# Fitting a nanobody to an aromatic patch on an I42 protease inhibitor

The site considered here, on a protease inhibitor I42 family protein, poses a mixed chemical problem. Tryptophans, phenylalanines, prolines and a leucine make it largely greasy, yet it also holds an aspartate, an arginine and backbone groups able to form hydrogen bonds. A binder has to cover the nonpolar surface without stranding the polar groups. All structures and binding effects described here are computed predictions, not experimental measurements.

Target sequence: MRRFLCCCIAAFGLSPNCWADKVLTQLEHQKTVVLKPKESLTVKLPTNPSTGYLWFLESSDTQADTLQLTQDWKFIPRDKNQRQPIGDTTWRFTAKQAGEVTLRFIYRKPWQGPEIEPLDIREYRLVVSEQG

Starting nanobody: EVQLVESGGGLVQPGGSLRLSCAASGFTDDKYFIGWFRQAPGQEREFVALITWIFGSADYSDSAKGRFTISRDNAKNTVYLQMNSLKPEDTGVYFCAANSIRRGGRKPEAYDYWGQGTQVTVSS

Predicted structure:
């Protein structure tokens, strides 16, 4: 066990979190993802900041009792040696109470007003359930 | 606390150049716009240029495009506005401002932190 396959007295570094976070990318757009309470989720979206376009999480019910934002957006370049790197914008969440949440991310230039349609949109339906 | 201090203003003839500096301190992360605005007497503050602190990507007003260049020096925590081919219409008080990258960047109302301003006068 990792707690039970990897080590007796699982006290030796076994963690309930030996599992990787569930990761959502652009490929999971409009899919439903099931989480148990206390599970972590990473959303990872490709970004080219040199274009001026960035991903934003729309202010929705992501602050609800169901899902907690534990890391606000962070850009991770794929090649740290590039002067203007492309990479991924990430968010991390932790599931809390049972319920449903829709996460909606928009790709836009941050200095444009709301009258300009986003260049791209990604949505995910999250279901937090004790029975998983 | 975020603080912004402008310098580099002055009197210049039409066609001349000035470089404004905005020394910034107190940032707790790198997710800000730094912008320049200007204000002529009796007018509202007008957007000139902005730069994202984290990426260095920039945007310009129509009046600035082609003549002004915004840049940053991360080691000195300073944003620069290089102003070339200055015209009398560019006269005004130039303000440095900062705002979260998540809240749009061209409107003065979106900026939380402001410098005291530096006067630029373009006159023959």
């Amino acid at each position: 066990m990792r707690r039970f396959l990897c080590c007796c007295i699982a006290a030796f570094g076994l963690s309930p979190n030996c599992w990787a976070d569930k990761v959502l990318t652009q490929l999971e757009h409009q899919k439903t993802v099931v989480l148990k309470p206390k599970e972590s989720l990473t959303v990872k979206l490709p970004t080219n900041p040199s274009t001026g376009y960035l991903w934003f999480l729309e202010s929705s019910d992501t602050q609800a009792d169901t899902l907690q934002l534990t890391q606000d957006w962070k850009f991770i370049p794929r090649d740290k040696n590039q002067r203007q790197p492309i990479g991924d914008t990430t968010w991390r969440f932790t599931a809390k109470q049972a319920g449903e949440v829709t996460l909606r991310f928009i790709y836009r230039k941050p200095w444009q007003g709301p009258e300009i349609e986003p260049l791209d949109i990604r949505e995910y339906r999250l279901v937090v359930s004790e029975q998983g | 606390e975020v603080q912004l201090v402008e310098s580099g203003g002055g009197l210049v003839q039409p066609g001349g150049s000035l470089r404004l500096s905005c020394a910034a301190s107190g940032f707790t992360d790198d997710k800000y716009f730094i912008g320049w605005f200007r204000q002529a007497p009796g007018q509202e503050r007008e957007f000139v240029a902005l730069i994202t602190w984290i990426f260095g990507s920039a945007d310009y007003s129509d009046s600035a495009k082609g003549r002004f260049t915004i840049s940053r020096d991360n080691a000195k925590n300073t944003v620069y506005l290089q102003m070339n081919s200055l015209k009398p219409e560019d006269t005004g008080v130039y303000f440095c401002a900062a705002n979260s990258i998540r809240r749009g960047g061209r409107k003065p109302e979106a900026y939380d932190y402001w410098g005291q301003g530096t006067q630029v006068t373009v006159s023959s």

Residues are numbered sequentially along each chain, not by an antibody scheme. Each step makes one edit in the nanobody's binding loops (CDR1, CDR2 and CDR3) and is compared with the running best, initially the starting design.

## 1. S57V

With S57V in CDR2, the modelled interaction is about unchanged. The serine only grazes the target's P49 and W111, while valine rests against its G52 and W111. A nonpolar side chain seems suited to these neighbours, but this small one brings no clear benefit and is not kept.

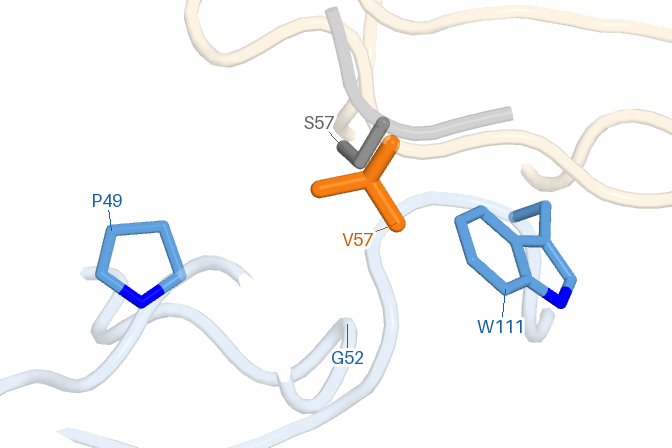
S57V beside target P49, G52 and W111, with the old side chain in gray, the new one in orange and target residues in blue. These views use one predicted model apiece and draw its polar contacts as dashes; the text follows the consensus of the predictions, so the two can differ.

## 2. T52Y

T52Y, also in CDR2, makes the modelled interaction neither stronger nor weaker. Threonine skims target W111, whereas the much larger tyrosine reaches target L54, W73 and P110. Meanwhile CDR3 loosens: binder I101 leaves target L54, binder R102 leaves target F56, and binder G104 loses its backbone hydrogen bond to target P110. Gains and losses plausibly cancel, and threonine stays.

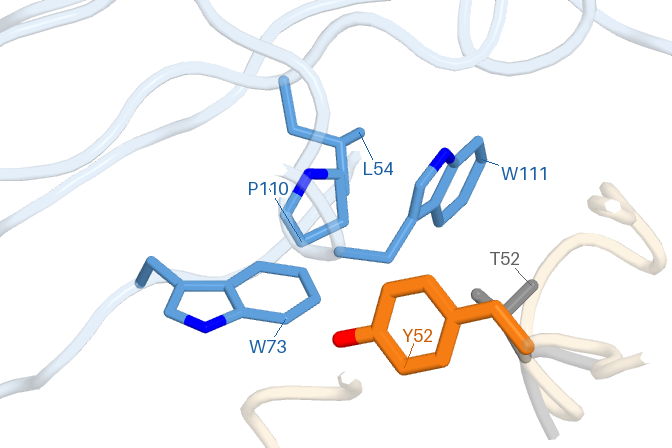
T52Y with target L54, W73, P110 and W111.

## 3. F33W

After F33W in CDR1, the modelled interaction holds level. Both rings lie against the target's P110 and W111, so the larger one fits but finds no new partner. The running best keeps phenylalanine.

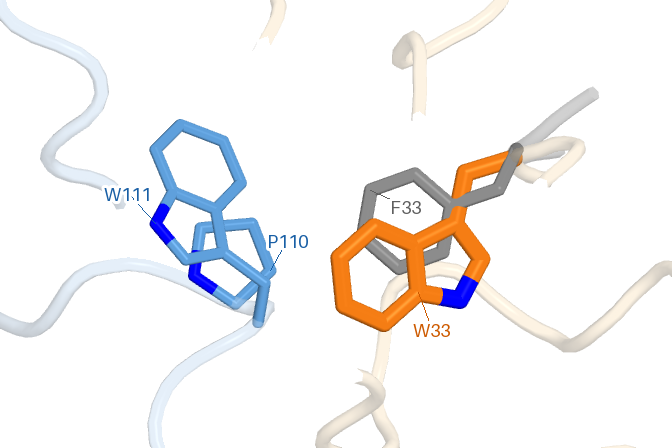
F33W with target P110 and W111.

## 4. T52V

T52V leaves the modelled interaction much as it was. Replacing the hydroxyl with a methyl preserves this CDR2 residue's shape and firms up its light contact with target W111. The backbone hydrogen bond from binder G104 to target P110 is lost, perhaps offsetting that gain, and the edit is set aside.

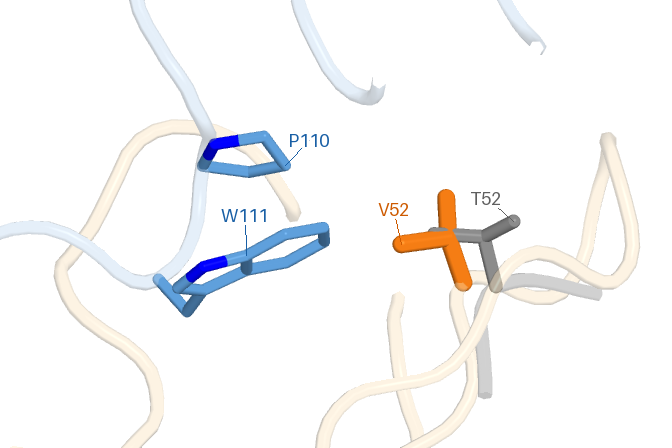
T52V with target P110 and W111.

## 5. L50N

The CDR2 edit L50N weakens the modelled interaction. Leucine lies against target W111, and with asparagine the complex cannot be placed reliably, so there are no new contacts to read. A polar amide is probably a poor substitute for hydrocarbon beside the tryptophan ring. Leucine stays.

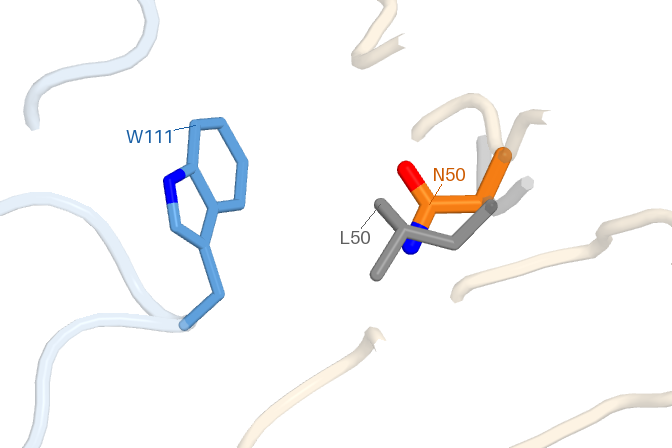
L50N with target W111.

## 6. F55W

With F55W in CDR2, the modelled interaction gets weaker. Phenylalanine nestles among the target's P49, L54, W73 and F75, while the tryptophan variant yields no trustworthy binding arrangement. Since both residues are aromatic, the likely issue is size or shape within this nonpolar cluster. The edit is dropped.

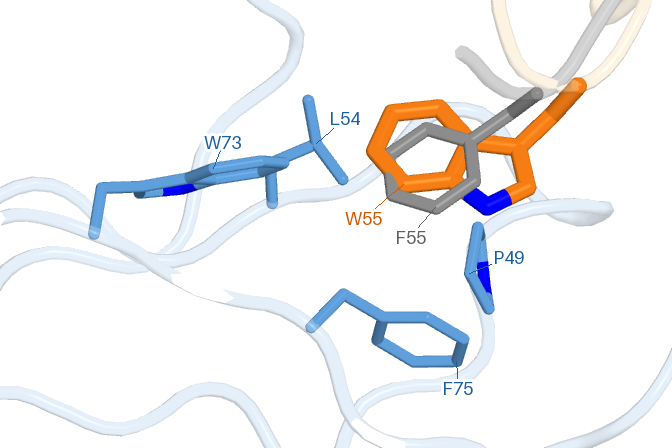
F55W with target P49, L54, W73 and F75.

## 7. I101Y

In CDR3, I101Y has little effect on the modelled interaction. Isoleucine contacts target L54 and W73; tyrosine keeps L54 and trades W73 for target F56. Binder S57 gains a hydrogen bond to the backbone of target P49, but binder R102 loses F56 and binder G104 loses its bond to target P110. This looks like a reshuffling of contacts, and it is not carried forward.

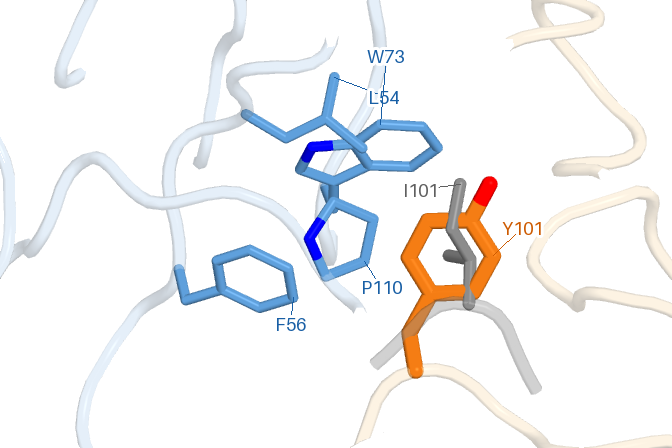
I101Y with target L54, F56, W73 and P110.

## 8. K31R

K31R in CDR1 gives a modelled interaction of similar strength. Arginine lies along target W73, as lysine does, and adds hydrogen bonds to the backbone of target D72 and W73. The bond between binder G104 and target P110 disappears. New hydrogen bonds must also compete with water, which may limit their worth here. Lysine remains.

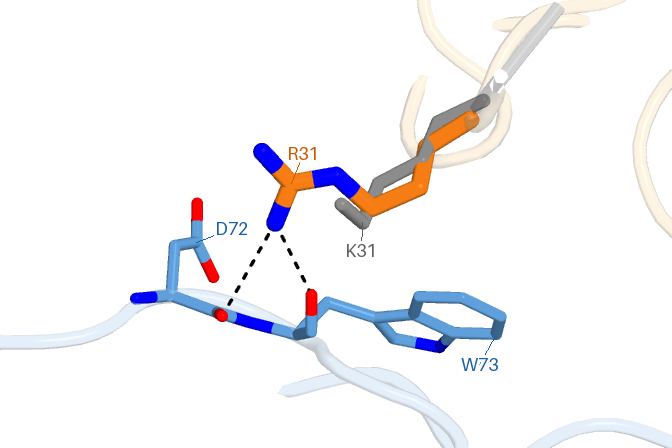
K31R with target D72 and W73.

## 9. G104F

G104F in CDR3 leaves the modelled interaction essentially steady. Glycine offers a backbone hydrogen bond to target P110, and phenylalanine replaces it with contacts to target F56 and R108. Binder R102 comes away from F56, so the ring may partly take over surface that was already covered. The starting design is still the running best.

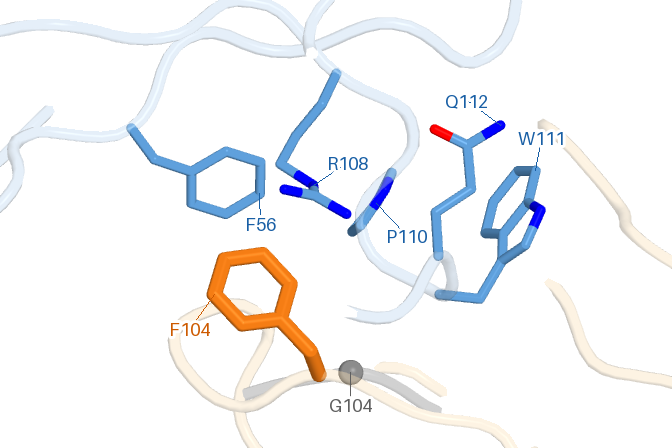
G104F with target F56, R108, P110, W111 and Q112.

## 10. I101F

When I101F is made in CDR3, the modelled interaction stays about the same. Phenylalanine retains isoleucine's contacts with target L54 and W73 and extends to target F56 and P110. As with tyrosine, however, binder R102 gives up F56 and binder G104 its bond to P110. A ring here seems to gain at its neighbours' expense, and isoleucine is retained.

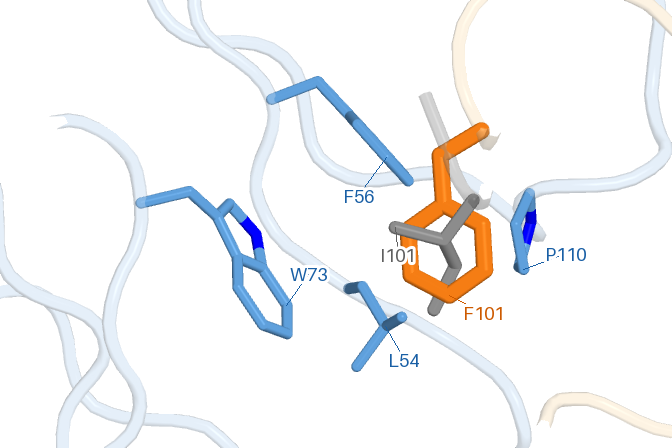
I101F with target L54, F56, W73 and P110.

## 11. R102E

R102E reverses a charge in CDR3, and the modelled interaction gets much stronger. Arginine leans on target F56 and forms a salt bridge with target D72. Glutamate keeps the F56 contact, hydrogen-bonds to target W73 and makes a backbone hydrogen bond with target R108.

Charge alone would argue against this edit, since it removes the salt bridge and leaves a negative group near D72. The new hydrogen bonds apparently outweigh that cost, perhaps because a carboxylate can accept a bond from the tryptophan's ring NH, which arginine's side chain cannot. R102E enters the running best.

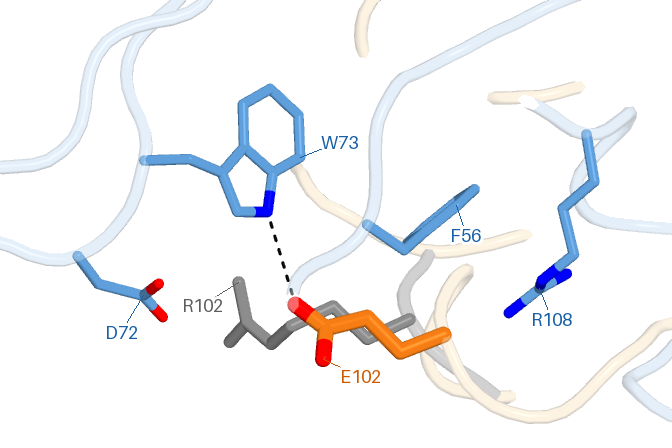
R102E with target F56, D72, W73 and R108.

## 12. R103N

At the next CDR3 position, R103N makes the modelled interaction weaker. Neither residue has a lasting contact with the target, yet binder T52 and S57, which both rest on target W111 in the running best, lose that contact. An indirect effect on loop shape is possible, though the contacts do not reveal the cause. Arginine stays.

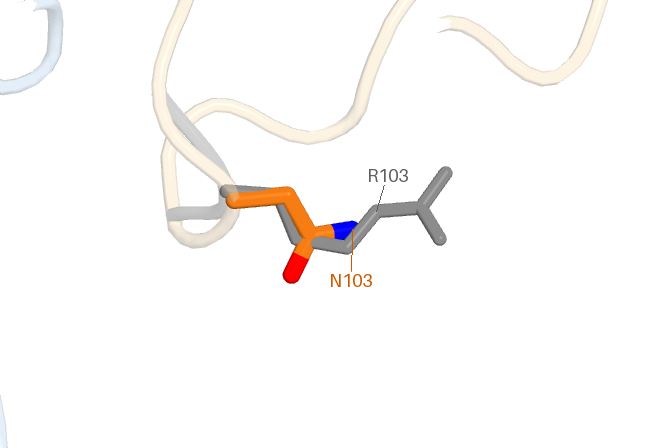
R103N, with no target residue near enough to be drawn.

## 13. F33A

The modelled interaction gets weaker with F33A in CDR1. Alanine cannot maintain the ring's contacts with target P110 and W111. Binder T52 also slips off W111, and binder D59 loses its hydrogen bond to it. Cutting back to a methyl group may remove support for these neighbours, and the edit is discarded.

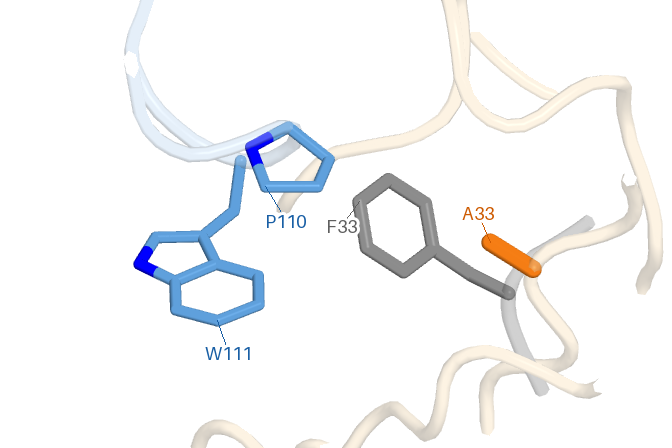
F33A with target P110 and W111.

## 14. S57L

S57L in CDR2 strengthens the modelled interaction. Where serine meets only target W111, leucine spans the target's G52, L54 and W111. Binder T52 shifts from W111 to target P110, and binder I101 picks up target F56.

Leucine's length probably lets it cover nonpolar surface that valine, which did not reach L54, left open. Valine was tried before R102E, however, so the comparison is imperfect. The running best now carries S57L and R102E.

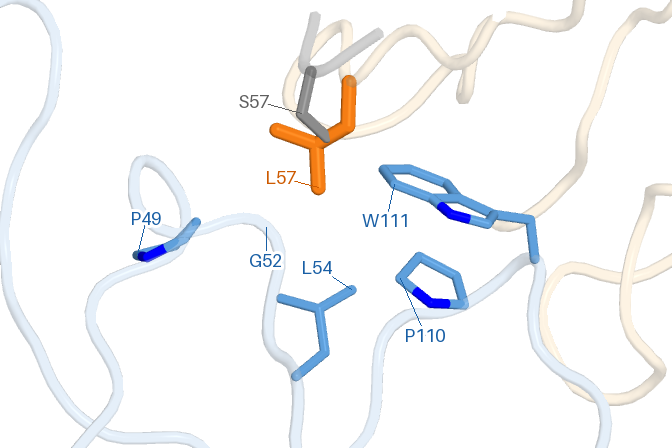
S57L with target P49, G52, L54, P110 and W111.

## 15. F33I

With F33I in CDR1, the modelled interaction gets stronger. Phenylalanine sits against target P110 and W111, whereas isoleucine merely brushes P110. In CDR3, binder R106 settles against W111, while binder G105 loses a backbone hydrogen bond to it.

Isoleucine's own contacts do not explain the gain. A medium-sized branched residue might let the loops settle differently while providing support that alanine lacks. F33I joins the running best.

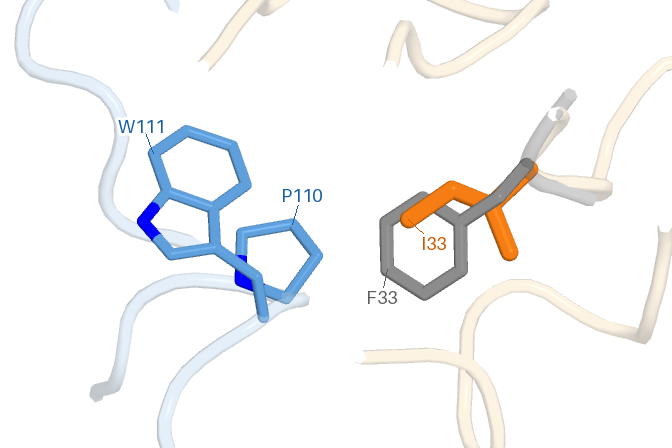
F33I with target P110 and W111.

## 16. L57S

L57S restores the original CDR2 serine and weakens the modelled interaction. Contact with target G52 and L54 goes, leaving W111. Binder T52 loses target P110, and binder I101 moves from target F56 to L54 and W73. This reversal supports leucine's predicted value even with F33I present, so leucine is kept.

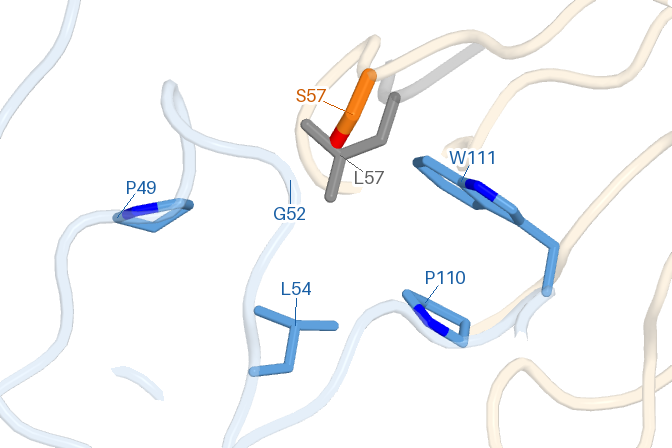
L57S with target P49, G52, L54, P110 and W111.

## 17. I33V

I33V in CDR1 makes no clear difference to the modelled interaction. Isoleucine's faint touch on target P110 vanishes, and valine has no persistent target partner. This suggests that a branched residue here matters more for shaping the binder than for direct contact. Isoleucine stays.

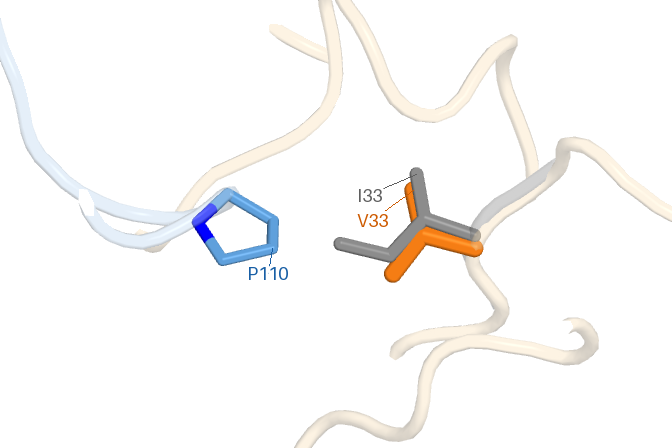
I33V with target P110.

## 18. A58I

Following A58I in CDR2, the modelled interaction is about as strong as before. Both residues have only a glancing contact with target W111, so the added hydrocarbon seems to find nothing to cover. The edit is not kept.

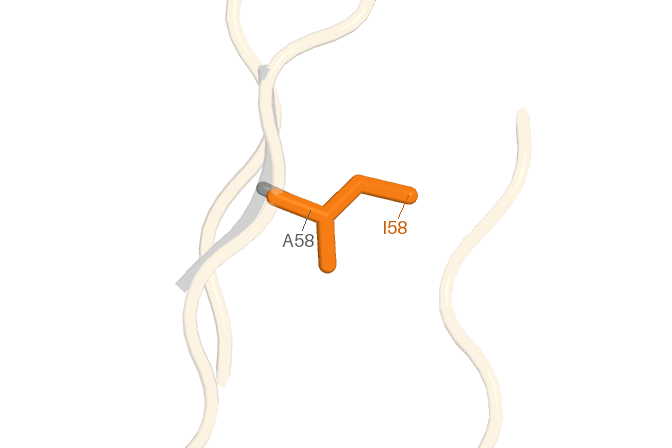
A58I, with no target residue close enough to be shown.

## What this target wants from a binder

The best design overall carries F33I, S57L and R102E. Its modelled interaction is much stronger than that of the starting nanobody, and its interface is predicted with confidence.

Final sequence: EVQLVESGGGLVQPGGSLRLSCAASGFTDDKYIIGWFRQAPGQEREFVALITWIFGLADYSDSAKGRFTISRDNAKNTVYLQMNSLKPEDTGVYFCAANSIERGGRKPEAYDYWGQGTQVTVSS

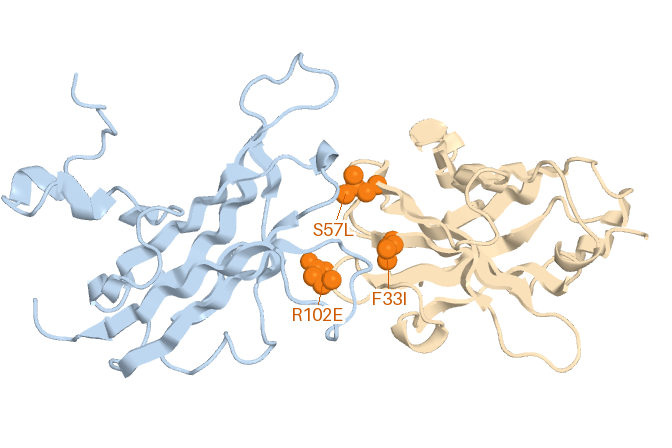
The whole final complex, with the target in pale blue, the binder in pale orange and the side chains that differ from the start as orange spheres.

The predictions favor a nonpolar CDR2 surface fitted around the target's W73 and W111. Binder L50 lies against W111, I54 against W73, and F55 among target P49, L54, W73 and F75. At binder position 57, they favor leucine, which reaches across target G52, L54 and W111. Binder T52 and I101 cover target P110, with I101 also meeting target F56, and binder R106 adds cover on W111.

Polar partners complete the modelled interface. Binder D59 hydrogen-bonds to target W111, and binder K31 to the backbone of target W73. The largest predicted gain comes from glutamate at binder position 102, which bonds with target W73 and R108 and is favored over an arginine that pairs with target D72. At binder position 33, the predictions favor a branched aliphatic residue, with isoleucine and valine about equal.

They disfavor, in the binder, a polar amide at 50, tryptophan at 55, alanine at 33, serine at 57 and asparagine in place of R103, even though that arginine has no stable target contact. Extra bulk at 52, 58, 101 or 104 brings no predicted benefit, and often comes with contacts lost elsewhere, so each side chain is best judged by its effect on the whole interface.